Nanobody variants against SPH13

The target is S-protein homolog 13 (SPH13) from Arabidopsis thaliana: GRLELKNEISGVASVRKAKLAVRCWSNEDDLGWNMLKPKQSRIWKFTTMNMWPFQKTEFRCQFRSGFGTTNEDVVTVFSVKDGFRKQCGVGGDECFWVAKRDGFYLRRIVKDGGGDSRKKYVDVLKSKWVWKW

The starting nanobody, numbered sequentially rather than by an antibody scheme: QVQLQESGGGLVQAGGSLRLSCAASGFTFDEYAMGWYRQAPGKEREFVAAISTDDWTYYADSVKGRFTISRDNAKNTVYLQMNSLKPEDTAVYYCATLAFDFEDWEYKFDHWGQGTQVTVSS

Predicted structure:
Amino acid sequence: GRLELKNEISGVASVRKAKLAVRCWSNEDDLGWNMLKPKQSRIWKFTTMNMWPFQKTEFRCQFRSGFGTTNEDVVTVFSVKDGFRKQCGVGGDECFWVAKRDGFYLRRIVKDGGGDSRKKYVDVLKSKWVWKW
Amino acid sequence: QVQLQESGGGLVQAGGSLRLSCAASGFTFDEYAMGWYRQAPGKEREFVAAISTDDWTYYADSVKGRFTISRDNAKNTVYLQMNSLKPEDTAVYYCATLAFDFEDWEYKFDHWGQGTQVTVSS
């Protein structure tokens, strides 16, 4: 599997406003808070494990942007559950998330190789940035 | 250069009202969440209220229902309407921008004004 999280926040007066703070964890790893610069990606590549009792793959993240946070403080960004994987698009083995100035988006692959073998993407808004303080 | 200038403080009787203003310059005002906080003598600064770029508001429990934050992006100004004032509201009130701090990993007030004194007598 592959999980990509990309910071595409742009069109702002200051580079500081375009930075994104991210904290992501699974059952096994918590990487703590990290900063994504404009246009920077964080990529996780992994083998999905279906081992009893708890060796499944689920990644959850928190976000802090120059424009606030996501509606739900903790966002599931990858899960081995079939319902979740279908949301990521064709194949369901790769999930791609994009932070933009107005909010946080899931980038889905909606058509794989039609007549042209080119992939098409649709960005689906997950959450606008909000202030929850 | 970011500048924040508070005004509208003064002496008022308990139960009275004041309206604070904060004039901002030197940054793109409508891109910033803004807030108010206060500091009484011998105490640390205390959060009072914040307003997002989308006019979403948040208040400390101690002021909910009595204080109202608002903003006017055409005038680059943030307001704090303070009603039903109590002696415990006596403090210097500061206007500030809100920004995320990448060393402490939390939202903090980034730029501060010089403050305006509010004194509530009994």

All structures here are modelled, and every effect on binding is a prediction rather than a measurement.

Round 1 makes the substitution Asp110→Trp in the nanobody's CDR3, and the variant scores below the starting design. A small acidic side chain gives way to a large aromatic one, but neither sequence can be placed reliably on the target, so there are no contacts to explain the difference. The starting design remains the baseline, the best design so far on which each round builds.

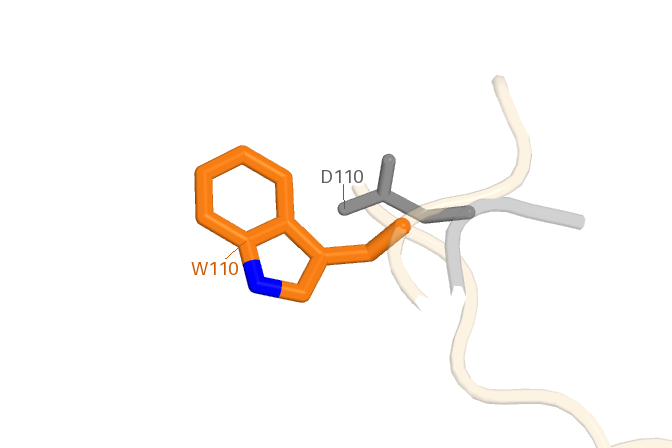
Asp110→Trp with the old binder laid onto the new pose, the old side chain in gray and the new in orange; target residues, blue in close-ups, are too distant to appear here. Only one of the repeated predictions is pictured each time, with dashes for its possible hydrogen bonds; the description keeps to bonds found in a majority of the models.

Round 2 tries Ala99→Asp, also in CDR3. Predicted affinity increases sharply. Where the alanine version has no dependable placement, the variant settles onto the target with Asp99 forming a salt bridge to target Arg16. A methyl group has little to offer an arginine, whereas a carboxylate complements both its charge and its hydrogen-bond donors, and this pairing plausibly anchors the loop against the target's helix. Asp99 enters the baseline.

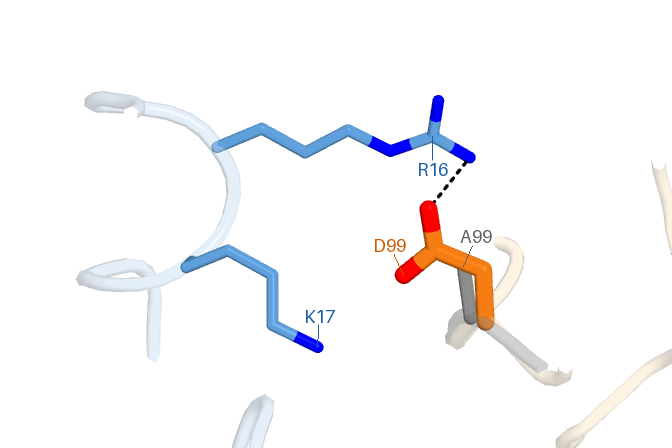
Ala99→Asp, shown with target Arg16 and Lys17.

Round 3 combines a CDR1 and a CDR3 substitution, Ala33→Val/Tyr107→Ile, and the pair is computed to be strongly unfavorable. In the baseline, Ala33 rests against target Trp131. Tyr107 lies against target Arg64, Gly68, Thr69 and Trp131, and hydrogen-bonds to the target backbone at Ser65 and Gly68. The variant no longer has a well-defined binding mode. Isoleucine has neither the flat ring nor the hydroxyl of tyrosine, which makes position 107 the likelier cause, although the two substitutions are not tested apart. Neither is kept.

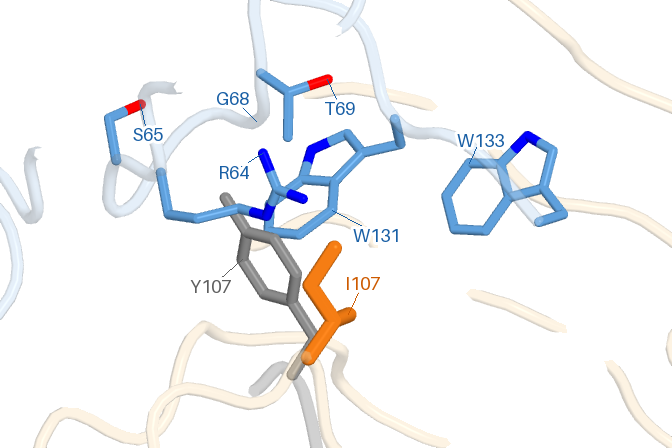
Tyr107→Ile, shown with target Arg64, Ser65, Gly68, Thr69, Trp131 and Trp133.

In round 4, with Ala33→Lys alone, the modelled interaction gets weaker. Lysine keeps the alanine's contact with target Trp131 and extends to Trp133, but binder Glu31 comes away from target Phe67, and binder Ser52 from Trp131. A long, charged side chain is probably a poor match for this aromatic patch, where it would have to shed water without gaining an acidic partner. The baseline retains alanine.

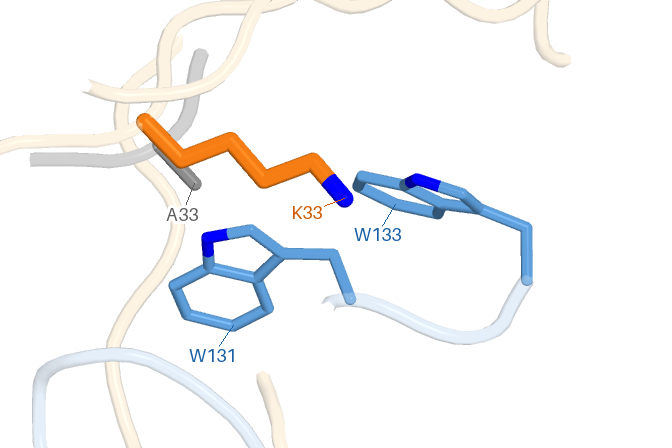
Ala33→Lys beside target Trp131 and Trp133.

Round 5 introduces Ala33→Ile/Asp54→Tyr, in CDR1 and CDR2, and scores above the baseline. Ile33 touches target Phe67 as well as Trp131, spanning two aromatic residues where alanine reaches only the tryptophan. Asp54 only grazes target Trp129, whereas Tyr54 lies against target Arg101 and Asp102 and hydrogen-bonds to both the side chain and the backbone of Arg101.

The surrounding interface adjusts too. Binder Glu31 gains a salt bridge to target Arg101, and binder Phe47 and Trp56 meet target Trp131 and Val130, respectively. Binder Tyr32, Ser52 and Leu98 lose their respective contacts with target Lys17, Trp131 and Trp133. Better nonpolar filling at 33 and a longer, uncharged side chain at 54 are both reasonable explanations, and this round cannot separate them. Both substitutions are carried forward.

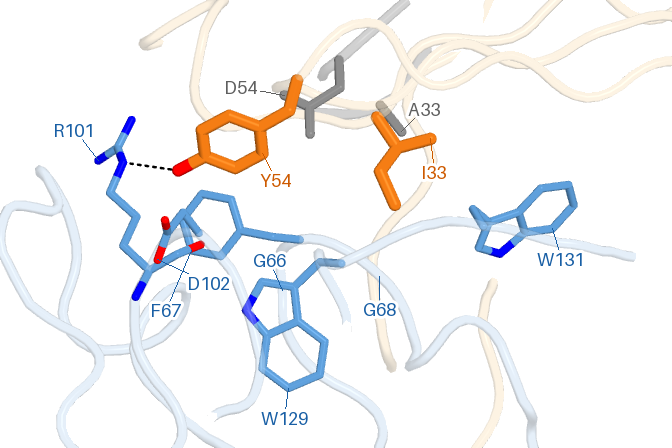
Ala33→Ile/Asp54→Tyr among target residues including Phe67, Arg101, Asp102, Trp129 and Trp131.

Round 6 tests Tyr107→Trp in CDR3, and predicted affinity is essentially unchanged. Tryptophan covers the same target residues as tyrosine, Arg64, Gly68, Thr69 and Trp131, but gives up the hydrogen bonds to the backbone of Ser65 and Gly68. Elsewhere, binder Ser52, Tyr54 and Leu98 pick up target Val130, Phe67 and Trp133, respectively, while binder Trp105 loses target Met35. The added packing may offset the missing hydrogen bonds, or the aromatic face may simply matter more than the hydroxyl. Tyr107 stays.

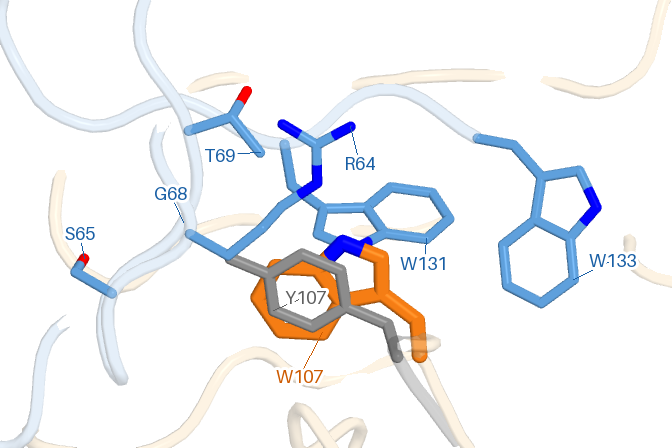
Tyr107→Trp, shown with target Arg64, Ser65, Gly68, Thr69, Trp131 and Trp133.

Round 7, Trp56→Phe in CDR2, is computed to be favorable. The tryptophan contacts target Val130, and phenylalanine holds that contact while adding target Lys128. The smaller ring may sit more easily between the valine and the aliphatic stretch of the lysine, so that fit counts for more here than size. The baseline takes Phe56.

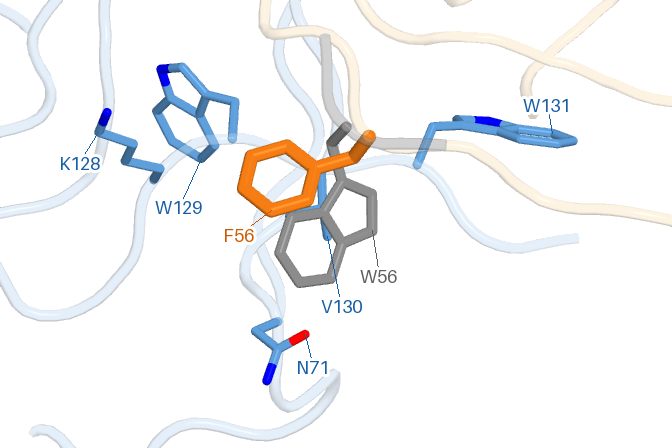
Trp56→Phe near target Asn71, Lys128, Trp129, Val130 and Trp131.

Round 8 makes Phe100→Tyr in CDR3 and scores about level with the baseline. Either ring sits against target Ala21 and Arg64. The variant adds a hydrogen bond from the backbone of residue 100 to target Arg16, while binder Phe47 and Tyr58 both lose touch with target Trp131. The new hydroxyl has no evident partner, which suggests that the shared ring does the useful work. Phe100 is retained.

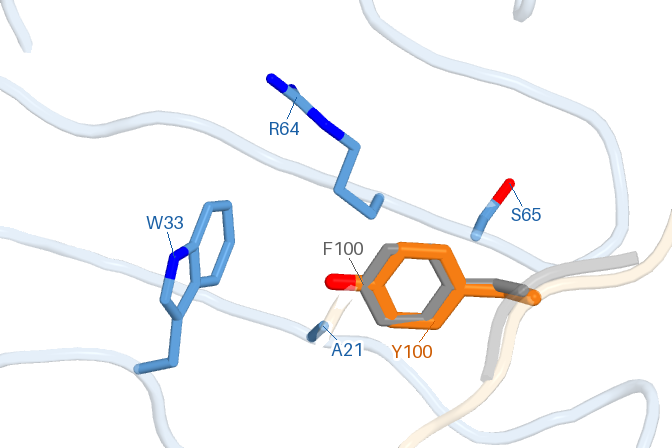
Phe100→Tyr, shown with target Ala21, Trp33, Arg64 and Ser65.

In round 9 the substitution is Leu98→Phe in CDR3, and predicted affinity decreases. Leucine contacts target Trp131, and phenylalanine reaches both Trp131 and Trp133. Other contacts shift with it: binder Ile33 loses target Phe67, binder Tyr58 loses Trp131, binder Phe56 trades target Lys128 for Trp131 and Lys132, and binder Tyr54 gains target Trp129. The bulkier ring may nudge its neighbours into a poorer arrangement, so that touching more of the target locally brings no net benefit. The substitution is dropped.

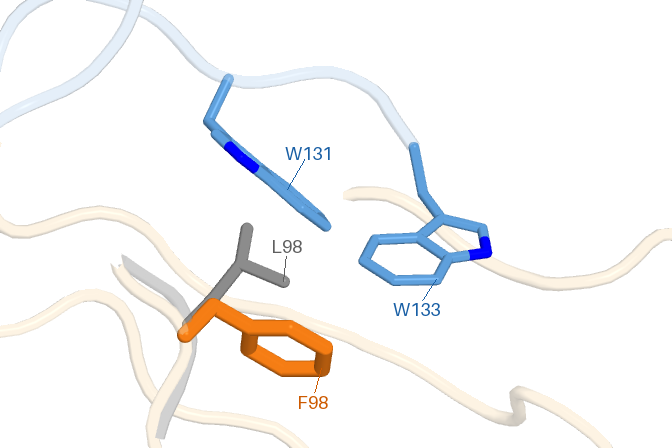
Leu98→Phe beside target Trp131 and Trp133.

Round 10 tries Leu98→Val, which leaves the modelled interaction about as strong as before. Valine still reaches target Trp131. Binder Asp30 loses a salt bridge to target Arg101, and binder Phe56 and Tyr58 lose target Lys128 and Trp131, respectively, at no apparent net cost. A smaller aliphatic side chain seems sufficient here, but it offers no advantage and the baseline is unchanged.

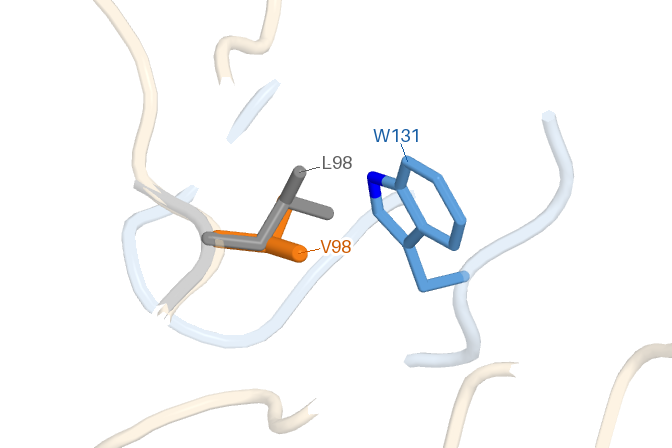
Leu98→Val beside target Trp131.

With Leu98→Ile in round 11, predicted affinity increases slightly. Isoleucine, like leucine, rests on target Trp131, and the only other change is that binder Tyr58 loses its contact with that tryptophan. The contacts do not account for the gain. One possibility is that isoleucine, with the volume of leucine but different branching, fits the indole a little better, filling more space than valine without the bulk of phenylalanine. Ile98 joins the baseline.

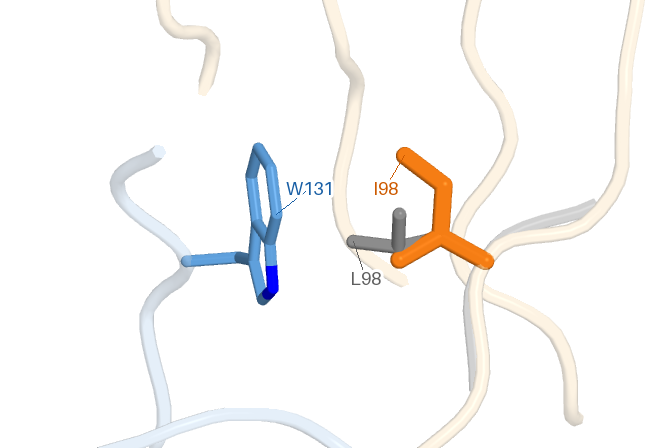
Leu98→Ile beside target Trp131.

Round 12 tests Phe100→Val in CDR3, and the variant scores far below the baseline. Phenylalanine lies against Ala21 and Arg64 on the target's strands, but with valine the nanobody cannot be positioned with any certainty. Valine is also hydrophobic, yet it is probably too short to cover these residues and has no flat face to lay along the arginine. Together with the tolerance of tyrosine in round 8, this points to a need for an aromatic ring. Phe100 stays.

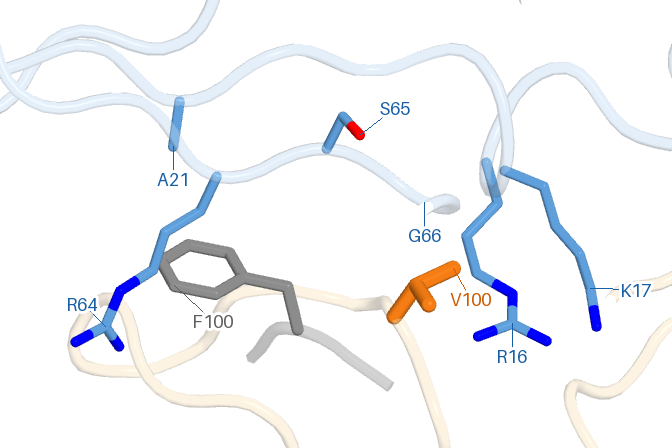
Phe100→Val, shown with target Arg16, Lys17, Ala21, Arg64, Ser65 and Gly66.

Round 13, Tyr54→Asn in CDR2, is computed to be roughly neutral. In the current baseline, Tyr54 touches target Phe67 and Asp102 and hydrogen-bonds to the backbone of target Arg101. Asparagine bonds to the backbone of target Trp129 instead, and binder Phe56 gains contacts with target Trp131 and Lys132. The loop appears to have alternative arrangements of similar value, so a ring at 54 looks dispensable. This does not settle the credit for round 5, since both tyrosine and asparagine remove the original aspartate's charge. The baseline keeps Tyr54.

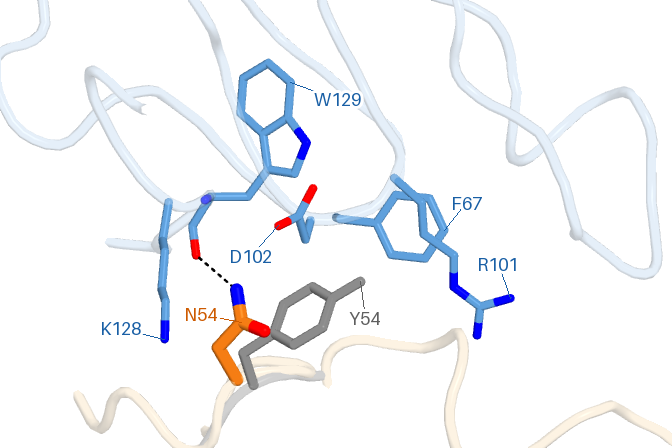
Tyr54→Asn among target Phe67, Arg101, Asp102, Lys128 and Trp129.

Round 14 makes Glu31→Ile in CDR1, and the modelled interaction gets much weaker. Glutamate lies against target Val12, Ala13 and Phe67, hydrogen-bonds to the backbone of Ala13, and forms a salt bridge with target Arg101. Isoleucine preserves the hydrogen bond from the binder backbone to target Lys17 and touches Lys17 and Phe67, but the salt bridge and the hold on Val12 and Ala13 are gone.

Farther away, binder Phe47 loses target Trp133 and binder Tyr58 loses target Lys132. New contacts from binder Tyr54 to target Trp129, and from binder Phe56 to target Trp131 and Lys132, do not compensate. The carboxylate likely ties two target loops to CDR1 in a way that a hydrocarbon side chain cannot. Glu31 is retained.

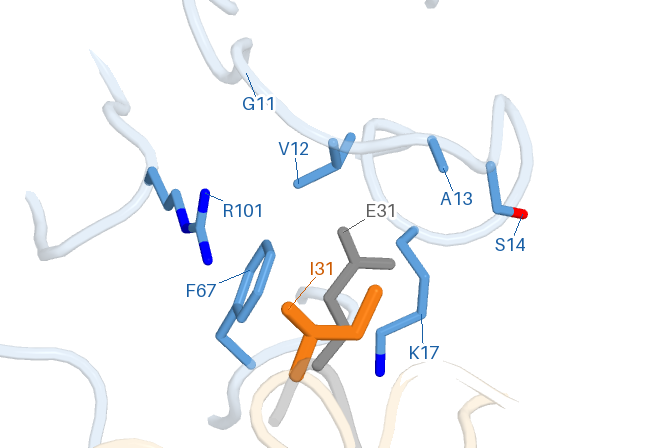
Glu31→Ile among target residues including Val12, Ala13, Lys17, Phe67 and Arg101.

The best design overall is the baseline set in round 11, carrying Ala33→Ile/Asp54→Tyr/Trp56→Phe/Leu98→Ile/Ala99→Asp. It scores far above the starting nanobody, and its interface is predicted with confidence.

Its sequence is: QVQLQESGGGLVQAGGSLRLSCAASGFTFDEYIMGWYRQAPGKEREFVAAISTYDFTYYADSVKGRFTISRDNAKNTVYLQMNSLKPEDTAVYYCATIDFDFEDWEYKFDHWGQGTQVTVSS

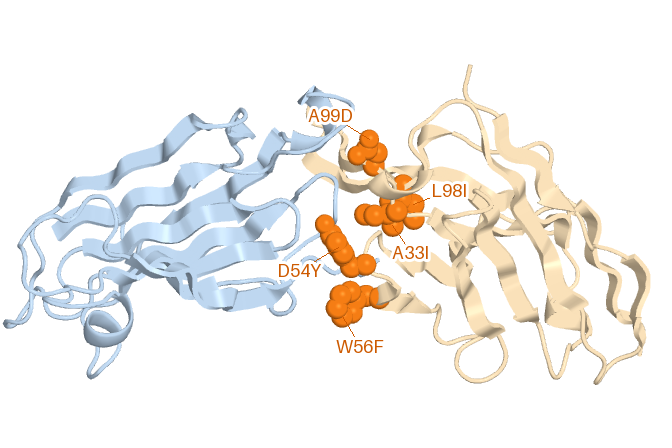
The whole final complex, with the target in pale blue, the binder in pale orange and the side chains that differ from the start as orange spheres.

The predictions favor a binder that meets the basic residues of SPH13 with acidic side chains. In the final model, binder Asp99 pairs with target Arg16 and Lys17, and binder Glu31 with target Arg101. They also favor aromatic rings in CDR3 around target Arg64, with phenylalanine or tyrosine at 100 and tyrosine or tryptophan at 107. Binder Phe102 and Trp105 extend this surface over target Ala21 and Met35, and binder Phe47, Tyr58 and Phe109 meet target Trp133, although none of these positions is varied.

Around target Trp131, the models prefer medium-sized aliphatic side chains. Isoleucine has a slight edge over leucine at binder position 98, where valine also serves, and isoleucine at 33 is favored as part of a pair with Tyr54. In CDR2, phenylalanine is preferred to tryptophan at 56, while 54 accepts tyrosine or asparagine. The predictions argue against lysine at 33, phenylalanine at 98, an aliphatic replacement for Glu31, and valine in place of the ring at 100. On less direct evidence, they also discourage removing the ring at 107 or placing tryptophan at 110.